The target is a phage tail assembly protein from Ralstonia pickettii: MAKILNLDKLSSNDERELNIGGNAYPVKPMSVEDFIETTLTAERLEGEKSIAKQIQATVKLIKRSVPTIDEQTLLQLSLEQLRAVTAFVRGEDPADIVEEREAGSGN

The starting design is a 94-residue minibinder: MSKRERIIKKAEELEKILEEVKREHGVDFKEGADASLLREALEKGEDKEALLFIADQVRYAVKQVIEFHPELKEKLEEALRKIAEIKREIEGLN

The site is a largely helical surface, with target Ile51, Gln54, Ile55 and Thr58 on one side and Leu79, Arg83, Thr86 and Arg90 on the other. Charged target loop residues, including Lys49, Glu92 and Glu100, border it. All structures and outcomes here are model predictions, not experimental results. Each step makes its swaps on the incumbent, the best design so far.

## Step 1: Glu49Asp, Asp56His

In binder helix 3, Glu49 and Asp56 both form salt bridges with target Arg83, and Glu49 also touches target Leu79 and Glu80. The variant scores far below the starting design and has no reliable pose. Shortening one acid and neutralizing the other may leave that arginine without a partner.

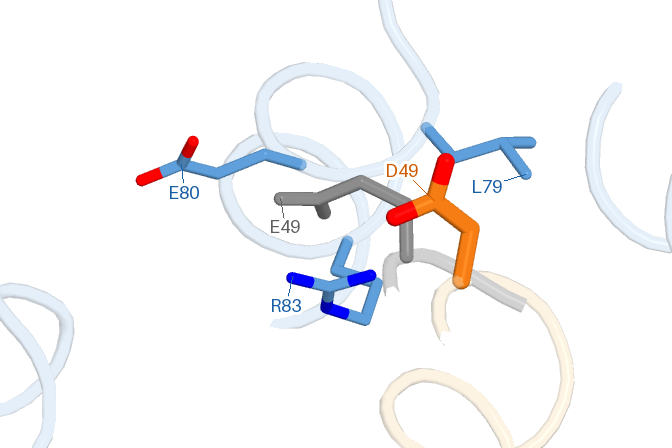
Glu49Asp beside target Leu79, Glu80 and Arg83, with the old side chain gray, the new orange and target residues blue. Each close-up shows one of several predicted models, with close polar atoms joined by dashes; the text counts only contacts that most of the models share.

## Step 2: Lys30Arg, Ala33Pro, Glu91His

Binder loop residues Lys30 and Ala33 graze target Glu43 and Gln54, respectively, while Glu91 in helix 4 touches target Gly104. The swaps are predicted to be advantageous and are kept. Pro33 settles against target Gln54, His91 reaches target Glu100 and Arg101, and binder Asp34 gains a backbone hydrogen bond to target Glu48. Proline may stiffen the loop, and histidine may suit the acidic neighborhood better than glutamate.

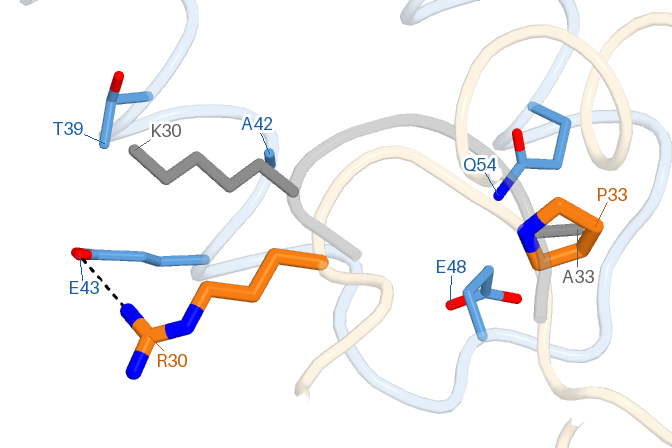
Lys30Arg and Ala33Pro near target Ala42, Glu43 and Gln54.

## Step 3: Asp28Arg, Phe53Asn, Gln57Asn

Binder Asp28 sits near the like-charged target Glu46. In helix 3, Phe53 lies against target Gln54, Ile55, Thr58, Leu79 and Arg83, with Gln57 at the edge. A far weaker binder is expected, and the model cannot place it confidently. A small amide probably cannot fill the space the ring occupied.

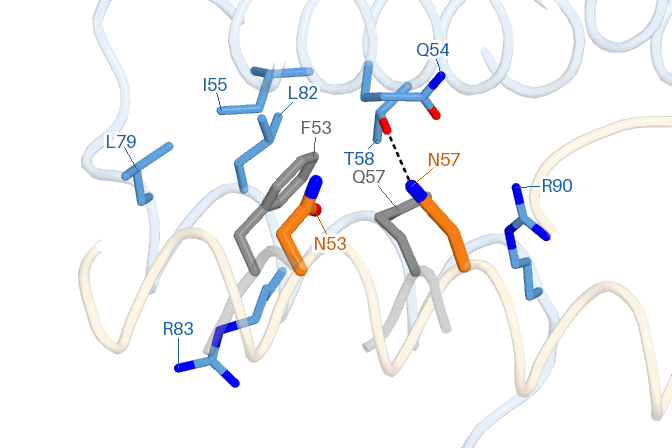
Phe53Asn and Gln57Asn among target Gln54, Ile55, Thr58 and Arg83.

## Step 4: Glu31Tyr, Glu49Leu

Binder Glu31 brushes target Thr38, Ala42 and Gln54; Glu49 pairs with target Arg83 but lies close to target Glu80. The pair is predicted to be tolerated, and the incumbent stays. Tyr31 meets target Thr39 and Leu49 retains target Leu79, while binder Asp34 loses its contacts. Relief from charge repulsion may offset the lost salt bridge.

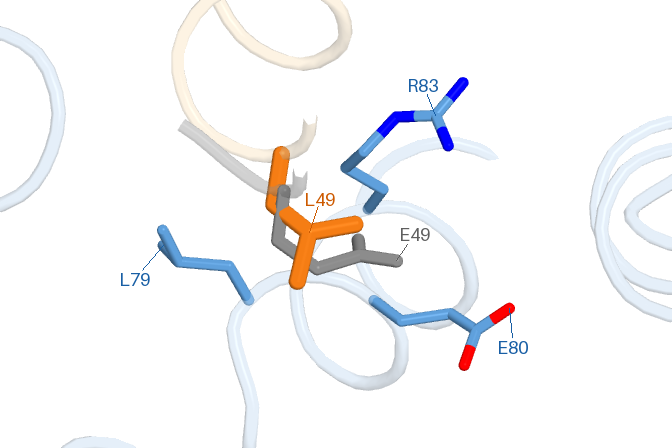
Glu49Leu with target Leu79, Glu80 and Arg83.

## Step 5: Asp34Glu, Leu52Ile, Arg59His

Binder Asp34 rests along target Gly47 to Lys49. In helix 3, Leu52 leans on target Arg83 and Arg59 pairs with target Glu92. The result scores far below the incumbent, without a dependable pose. Histidine, shorter and mostly neutral, is unlikely to sustain the Glu92 salt bridge.

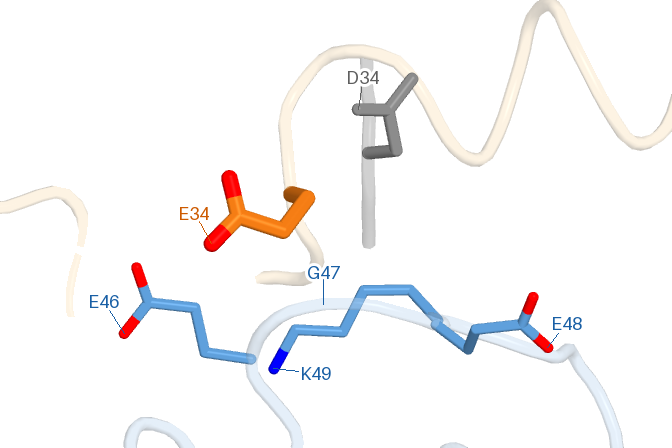
Asp34Glu beside target Gly47, Glu48 and Lys49.

## Step 6: Leu37Ile, Ile54Leu, Gly92Ala

Binder Leu37, in helix 2, touches target Lys49, Ile54 meets target Ile51, and Gly92 skims target Gly104. The variant scores level with the incumbent and is not kept. Both isomers preserve their contacts, suggesting that greasy bulk matters more here than branching. The Asp34 contacts again disappear at no evident cost.

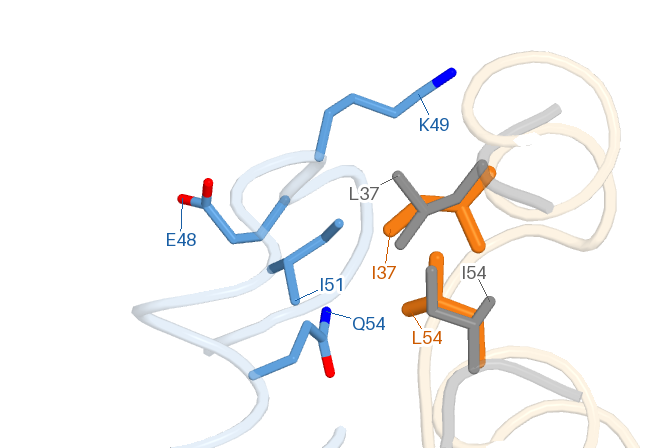
Leu37Ile and Ile54Leu near target Lys49 and Ile51.

## Step 7: Asp34Asn, Tyr60Asn, Arg88Gln

Binder Asp34 lines the target's Gly47 loop, Tyr60 in helix 3 covers target Thr86, Arg90 and Glu92, and Arg88 hardly reaches the target. The set is predicted to be severely damaging, leaving the pose uncertain. Losing the broad tyrosine ring is the likeliest cause.

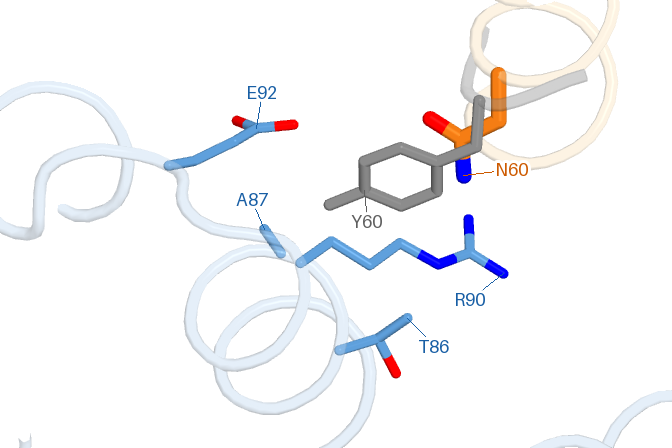
Tyr60Asn against target Thr86, Arg90 and Glu92.

## Step 8: Phe29Arg, Glu31Tyr, Ile90Leu

Binder Phe29, in the loop, and Ile90, in helix 4, make no lasting target contact, and Glu31 only a light one. This design scores above the incumbent and replaces it. Arg29 grazes target Glu46, Tyr31 grazes target Ala42, and binder Arg30 gains a backbone hydrogen bond to target Glu43 as Asp34 lets go. A more positive loop plausibly suits these glutamates, though such light contacts explain little.

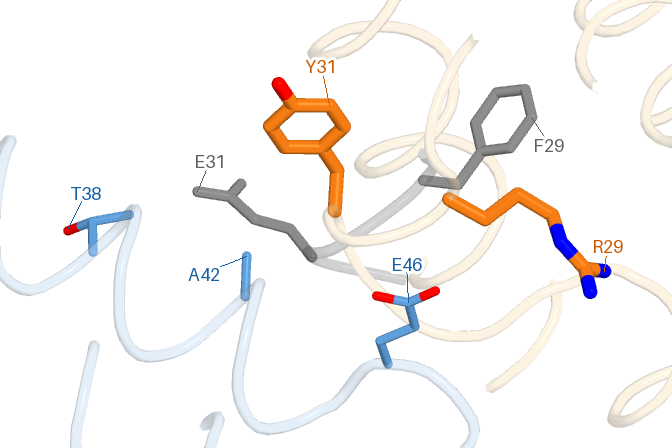
Glu31Tyr and Phe29Arg near target Thr38, Ala42 and Glu46.

## Step 9: Asp28Gly, Tyr31Leu, Asp34Asn

In the binder loop, Asp28 is near target Glu46, Tyr31 brushes target Ala42, and Asp34 is now free. The variant is expected to be a much weaker binder. Gly28 and Leu31 make no stable contact, binder Arg30 loses its backbone hydrogen bond, and Pro33 leaves target Gln54. The loop may have lost the shape that presents them.

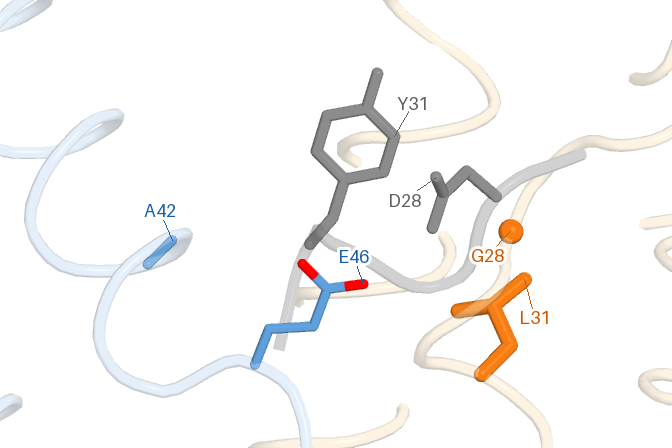
Asp28Gly and Tyr31Leu with target Ala42 and Glu46.

## Step 10: Glu46Gln, Arg59Glu, Tyr60Lys

Binder Glu46 touches target Ile51, Arg59 pairs with target Glu92, and Tyr60 rests on target Thr86 and Arg90. These swaps score far below the incumbent and yield no trustworthy pose. Like charges probably repel twice: Glu59 faces target Glu92, and Lys60 faces target Arg90.

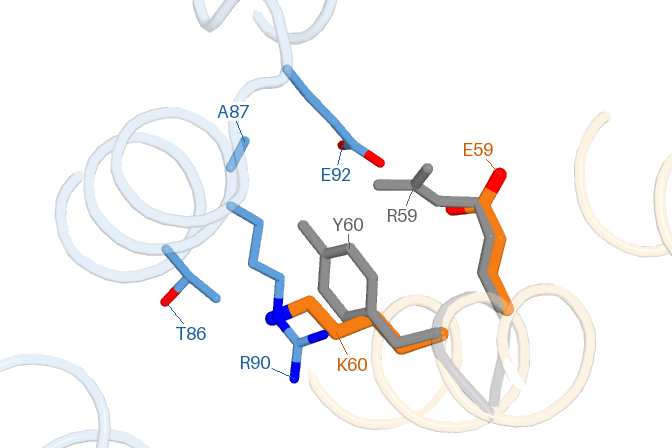
Tyr60Lys and Arg59Glu, overlaid on the earlier pose, beside target Thr86, Arg90 and Glu92.

## Step 11: Arg30Lys, His91Glu

Both swaps restore starting residues. Binder Arg30 hydrogen-bonds through its backbone to target Glu43, and His91 hydrogen-bonds to target Glu100. The reversal is predicted to be damaging. Lys30 shifts to target Glu46, and Glu91 only grazes target Arg83, consistent with an acid being pushed away from the target's acidic tail.

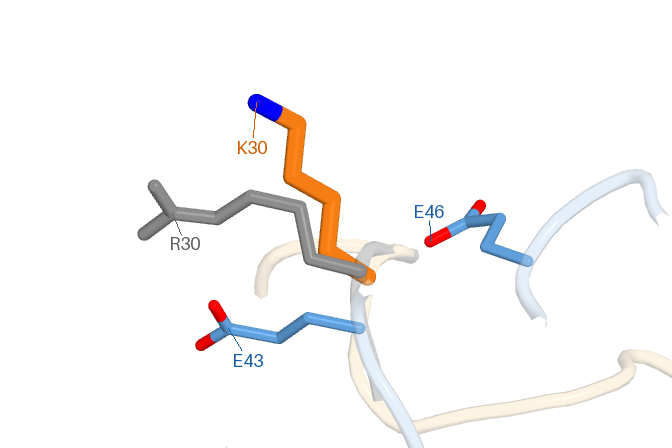
Arg30Lys near target Glu43 and Glu46.

## Step 12: Ser36Thr, Ala50Arg, Phe53Gln

Binder Ser36 hydrogen-bonds to target Lys49, Ala50 skims target Leu79, and Phe53 fills the center of the site. Binding is expected to be far weaker, and no clear pose emerges. The ring is again replaced by a polar group, and arginine may also crowd the space alanine held.

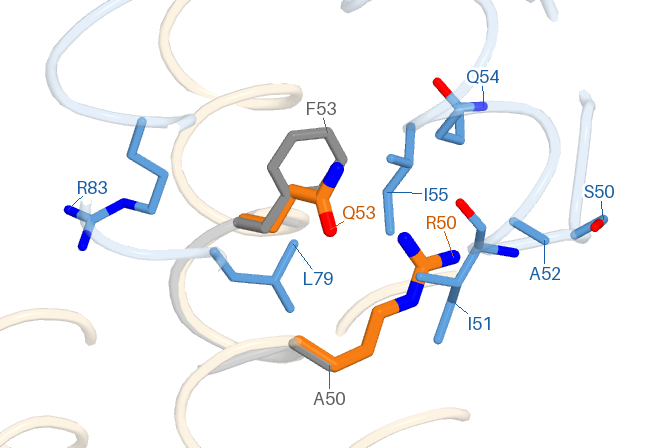
Phe53Gln and Ala50Arg, overlaid on the earlier pose, among target Ile51, Ile55, Leu79 and Arg83.

## Step 13: Glu49Leu, His91Lys

Binder Glu49 now touches target Leu79 and lies near target Glu80 without its salt bridge; His91 engages target Glu100, Arg101 and Gly104. The pair is expected to give a stronger binder and becomes the incumbent. Leu49 keeps the Leu79 contact without the repulsion, and Lys91 hydrogen-bonds to the backbone of target Val98 and Glu99. Binder Phe53 adds target Leu82, and Gln57 bonds to target Arg90, although Arg30's backbone bond goes. Since Leu49 brought no gain in step 4, lysine may contribute more, but neither is tested alone.

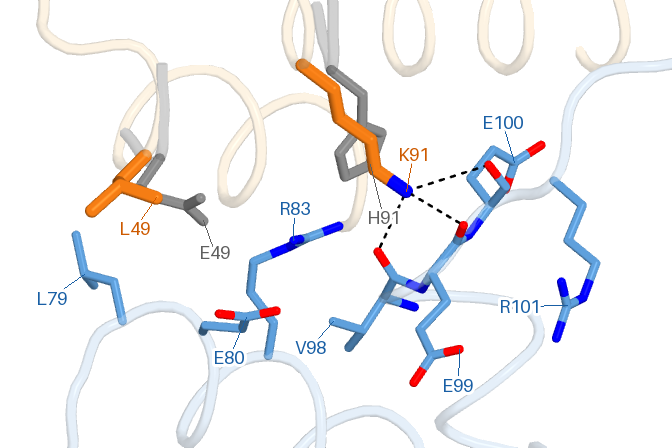
His91Lys and Glu49Leu with target Leu79, Glu80, Val98 and Glu99.

## Step 14: Glu46Tyr, Asp56Tyr, Lys87Val

Binder Glu46 touches target Ile51 and Asp56 pairs with target Arg83. Lys87, in helix 4, binds target Glu100 and the Ile97 backbone. The prediction is severe damage, with no settled pose. Removing two salt bridges together is a plausible explanation.

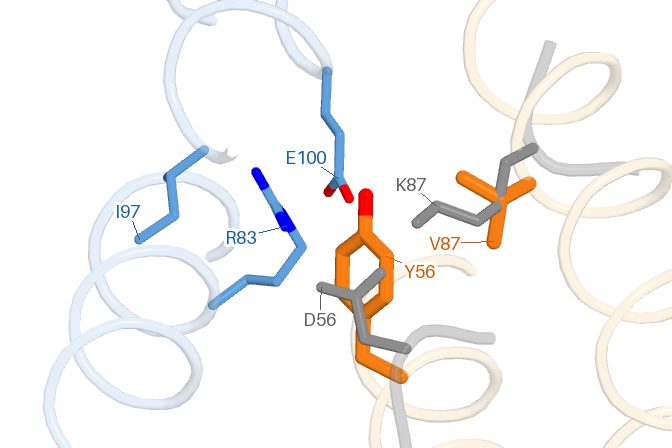
Asp56Tyr and Lys87Val near target Arg83, Ile97 and Glu100.

## Step 15: Tyr31Trp, Phe53Leu, Gln57Glu

Binder Tyr31 grazes target Ala42, Phe53 spans from target Ile55 to Leu82, and Gln57 hydrogen-bonds to target Arg90. The variant scores far below the incumbent and cannot be placed reliably. Leucine is hydrophobic but may lack the ring's reach, though either companion swap could contribute.

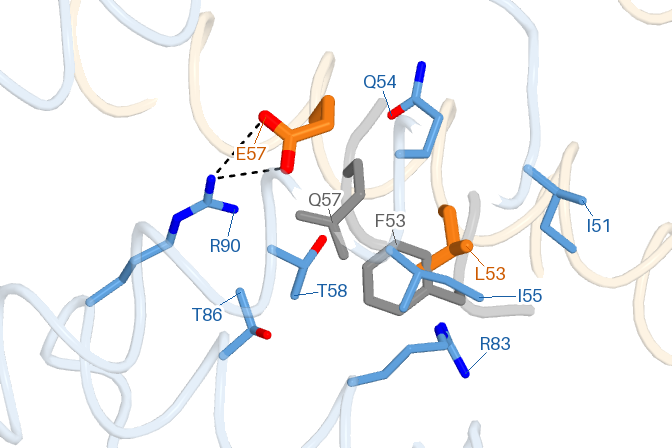
Phe53Leu and Gln57Glu among target Ile55, Thr58, Arg83 and Arg90.

## Step 16: Leu37Ala, Phe53Ser, Ile54Val

Binder Leu37 covers target Lys49 and Gln54, Phe53 holds the center, and Ile54 meets target Ile51. A much weaker binder is expected, its pose undetermined. All three side chains shrink, probably hollowing out the interface.

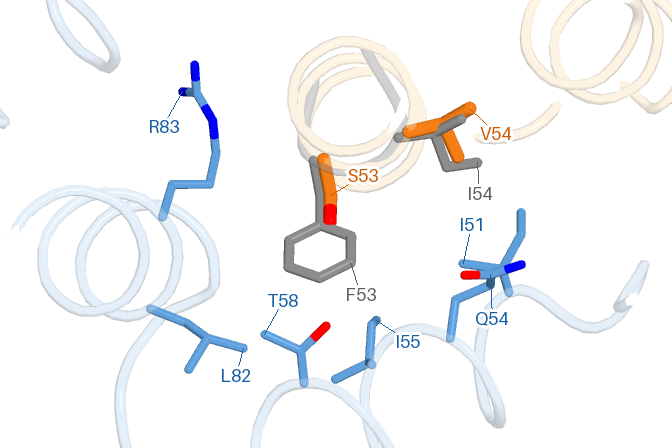
Phe53Ser and Ile54Val, overlaid on the earlier pose, with target Ile51, Ile55 and Leu82.

## Step 17: Arg30Phe, Leu52Ser

Binder Arg30 rests against target Glu43, and Leu52 against target Arg83. The swaps are predicted to be tolerated but are not carried forward. The pose shifts: Phe30 meets target Glu46, Ser52 still touches Arg83, and binder Arg29 and Tyr31 take over Glu43. These loop contacts may compensate for helix 3 losing its hold on target Leu79 and Leu82.

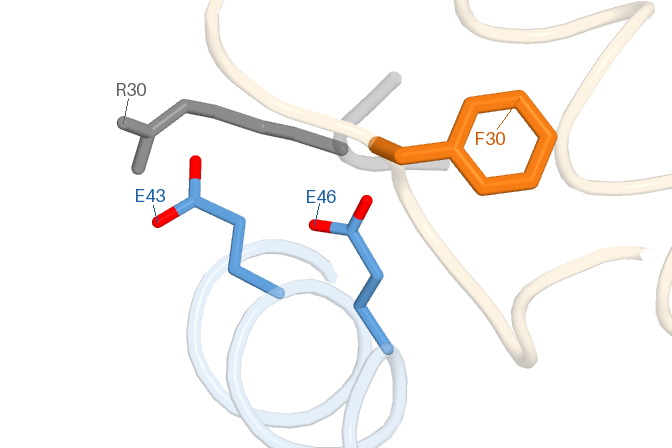
Arg30Phe beside target Glu43 and Glu46.

## Step 18: Phe53Leu, Ile54Lys, Lys87Arg

Binder Phe53 and Ile54 cover the patch around target Ile55 and Ile51, while Lys87 pairs with target Glu100. The combination scores far below the incumbent, with no convincing pose. Besides losing the ring, it puts a charge against target Ile51, which is probably costly.

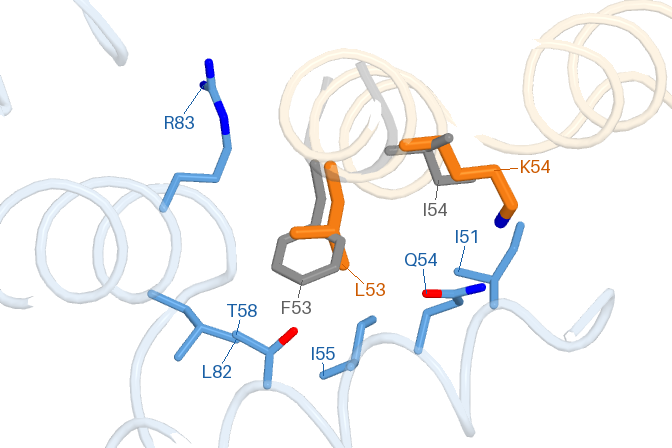
Phe53Leu and Ile54Lys, overlaid on the earlier pose, near target Ile51, Ile55 and Leu82.

## What the target wants

The best design comes from step 13 and scores far above the start, with a confidently predicted interface. It carries Phe29Arg, Lys30Arg, Glu31Tyr, Ala33Pro, Glu49Leu, Ile90Leu and Glu91Lys.

Its sequence is: MSKRERIIKKAEELEKILEEVKREHGVDRRYGPDASLLREALEKGEDKLALLFIADQVRYAVKQVIEFHPELKEKLEEALRKIAEIKRELKGLN

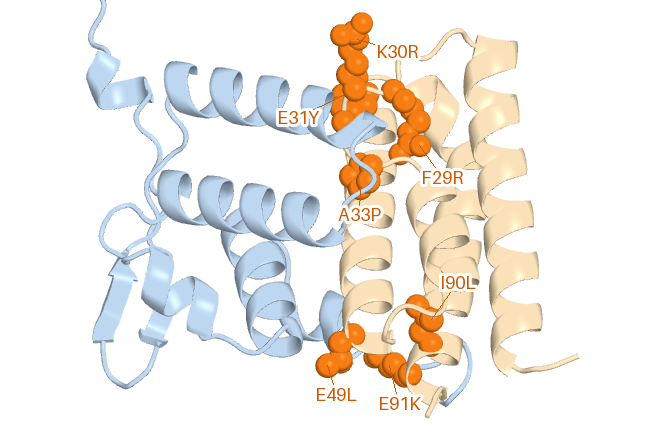
The final complex, with the target pale blue, the binder pale orange and side chains that differ from the start as orange spheres.

The predictions favor an interface carried by binder helix 3. They want an aromatic ring at 53, between target Ile55, Thr58, Leu82 and Arg83, an aliphatic residue at 54 against target Ile51, and tyrosine at 60 over target Arg90. Every variant replacing Phe53 or Tyr60 loses its pose, though always alongside other swaps.

Around that core, they favor complementary charges: binder Asp56 for target Arg83, Arg59 for target Glu92, and Lys87 and Lys91 for the acidic stretch around target Glu100. Leucine suits binder position 49, beside target Leu79, and leucine or isoleucine suits 37. Positions 30 and 52 appear more forgiving. The predictions argue against shrinking the central hydrophobic residues, burying polar groups in their place, breaking the salt bridges at 56, 59 and 87, or presenting an acid to the target's acidic tail.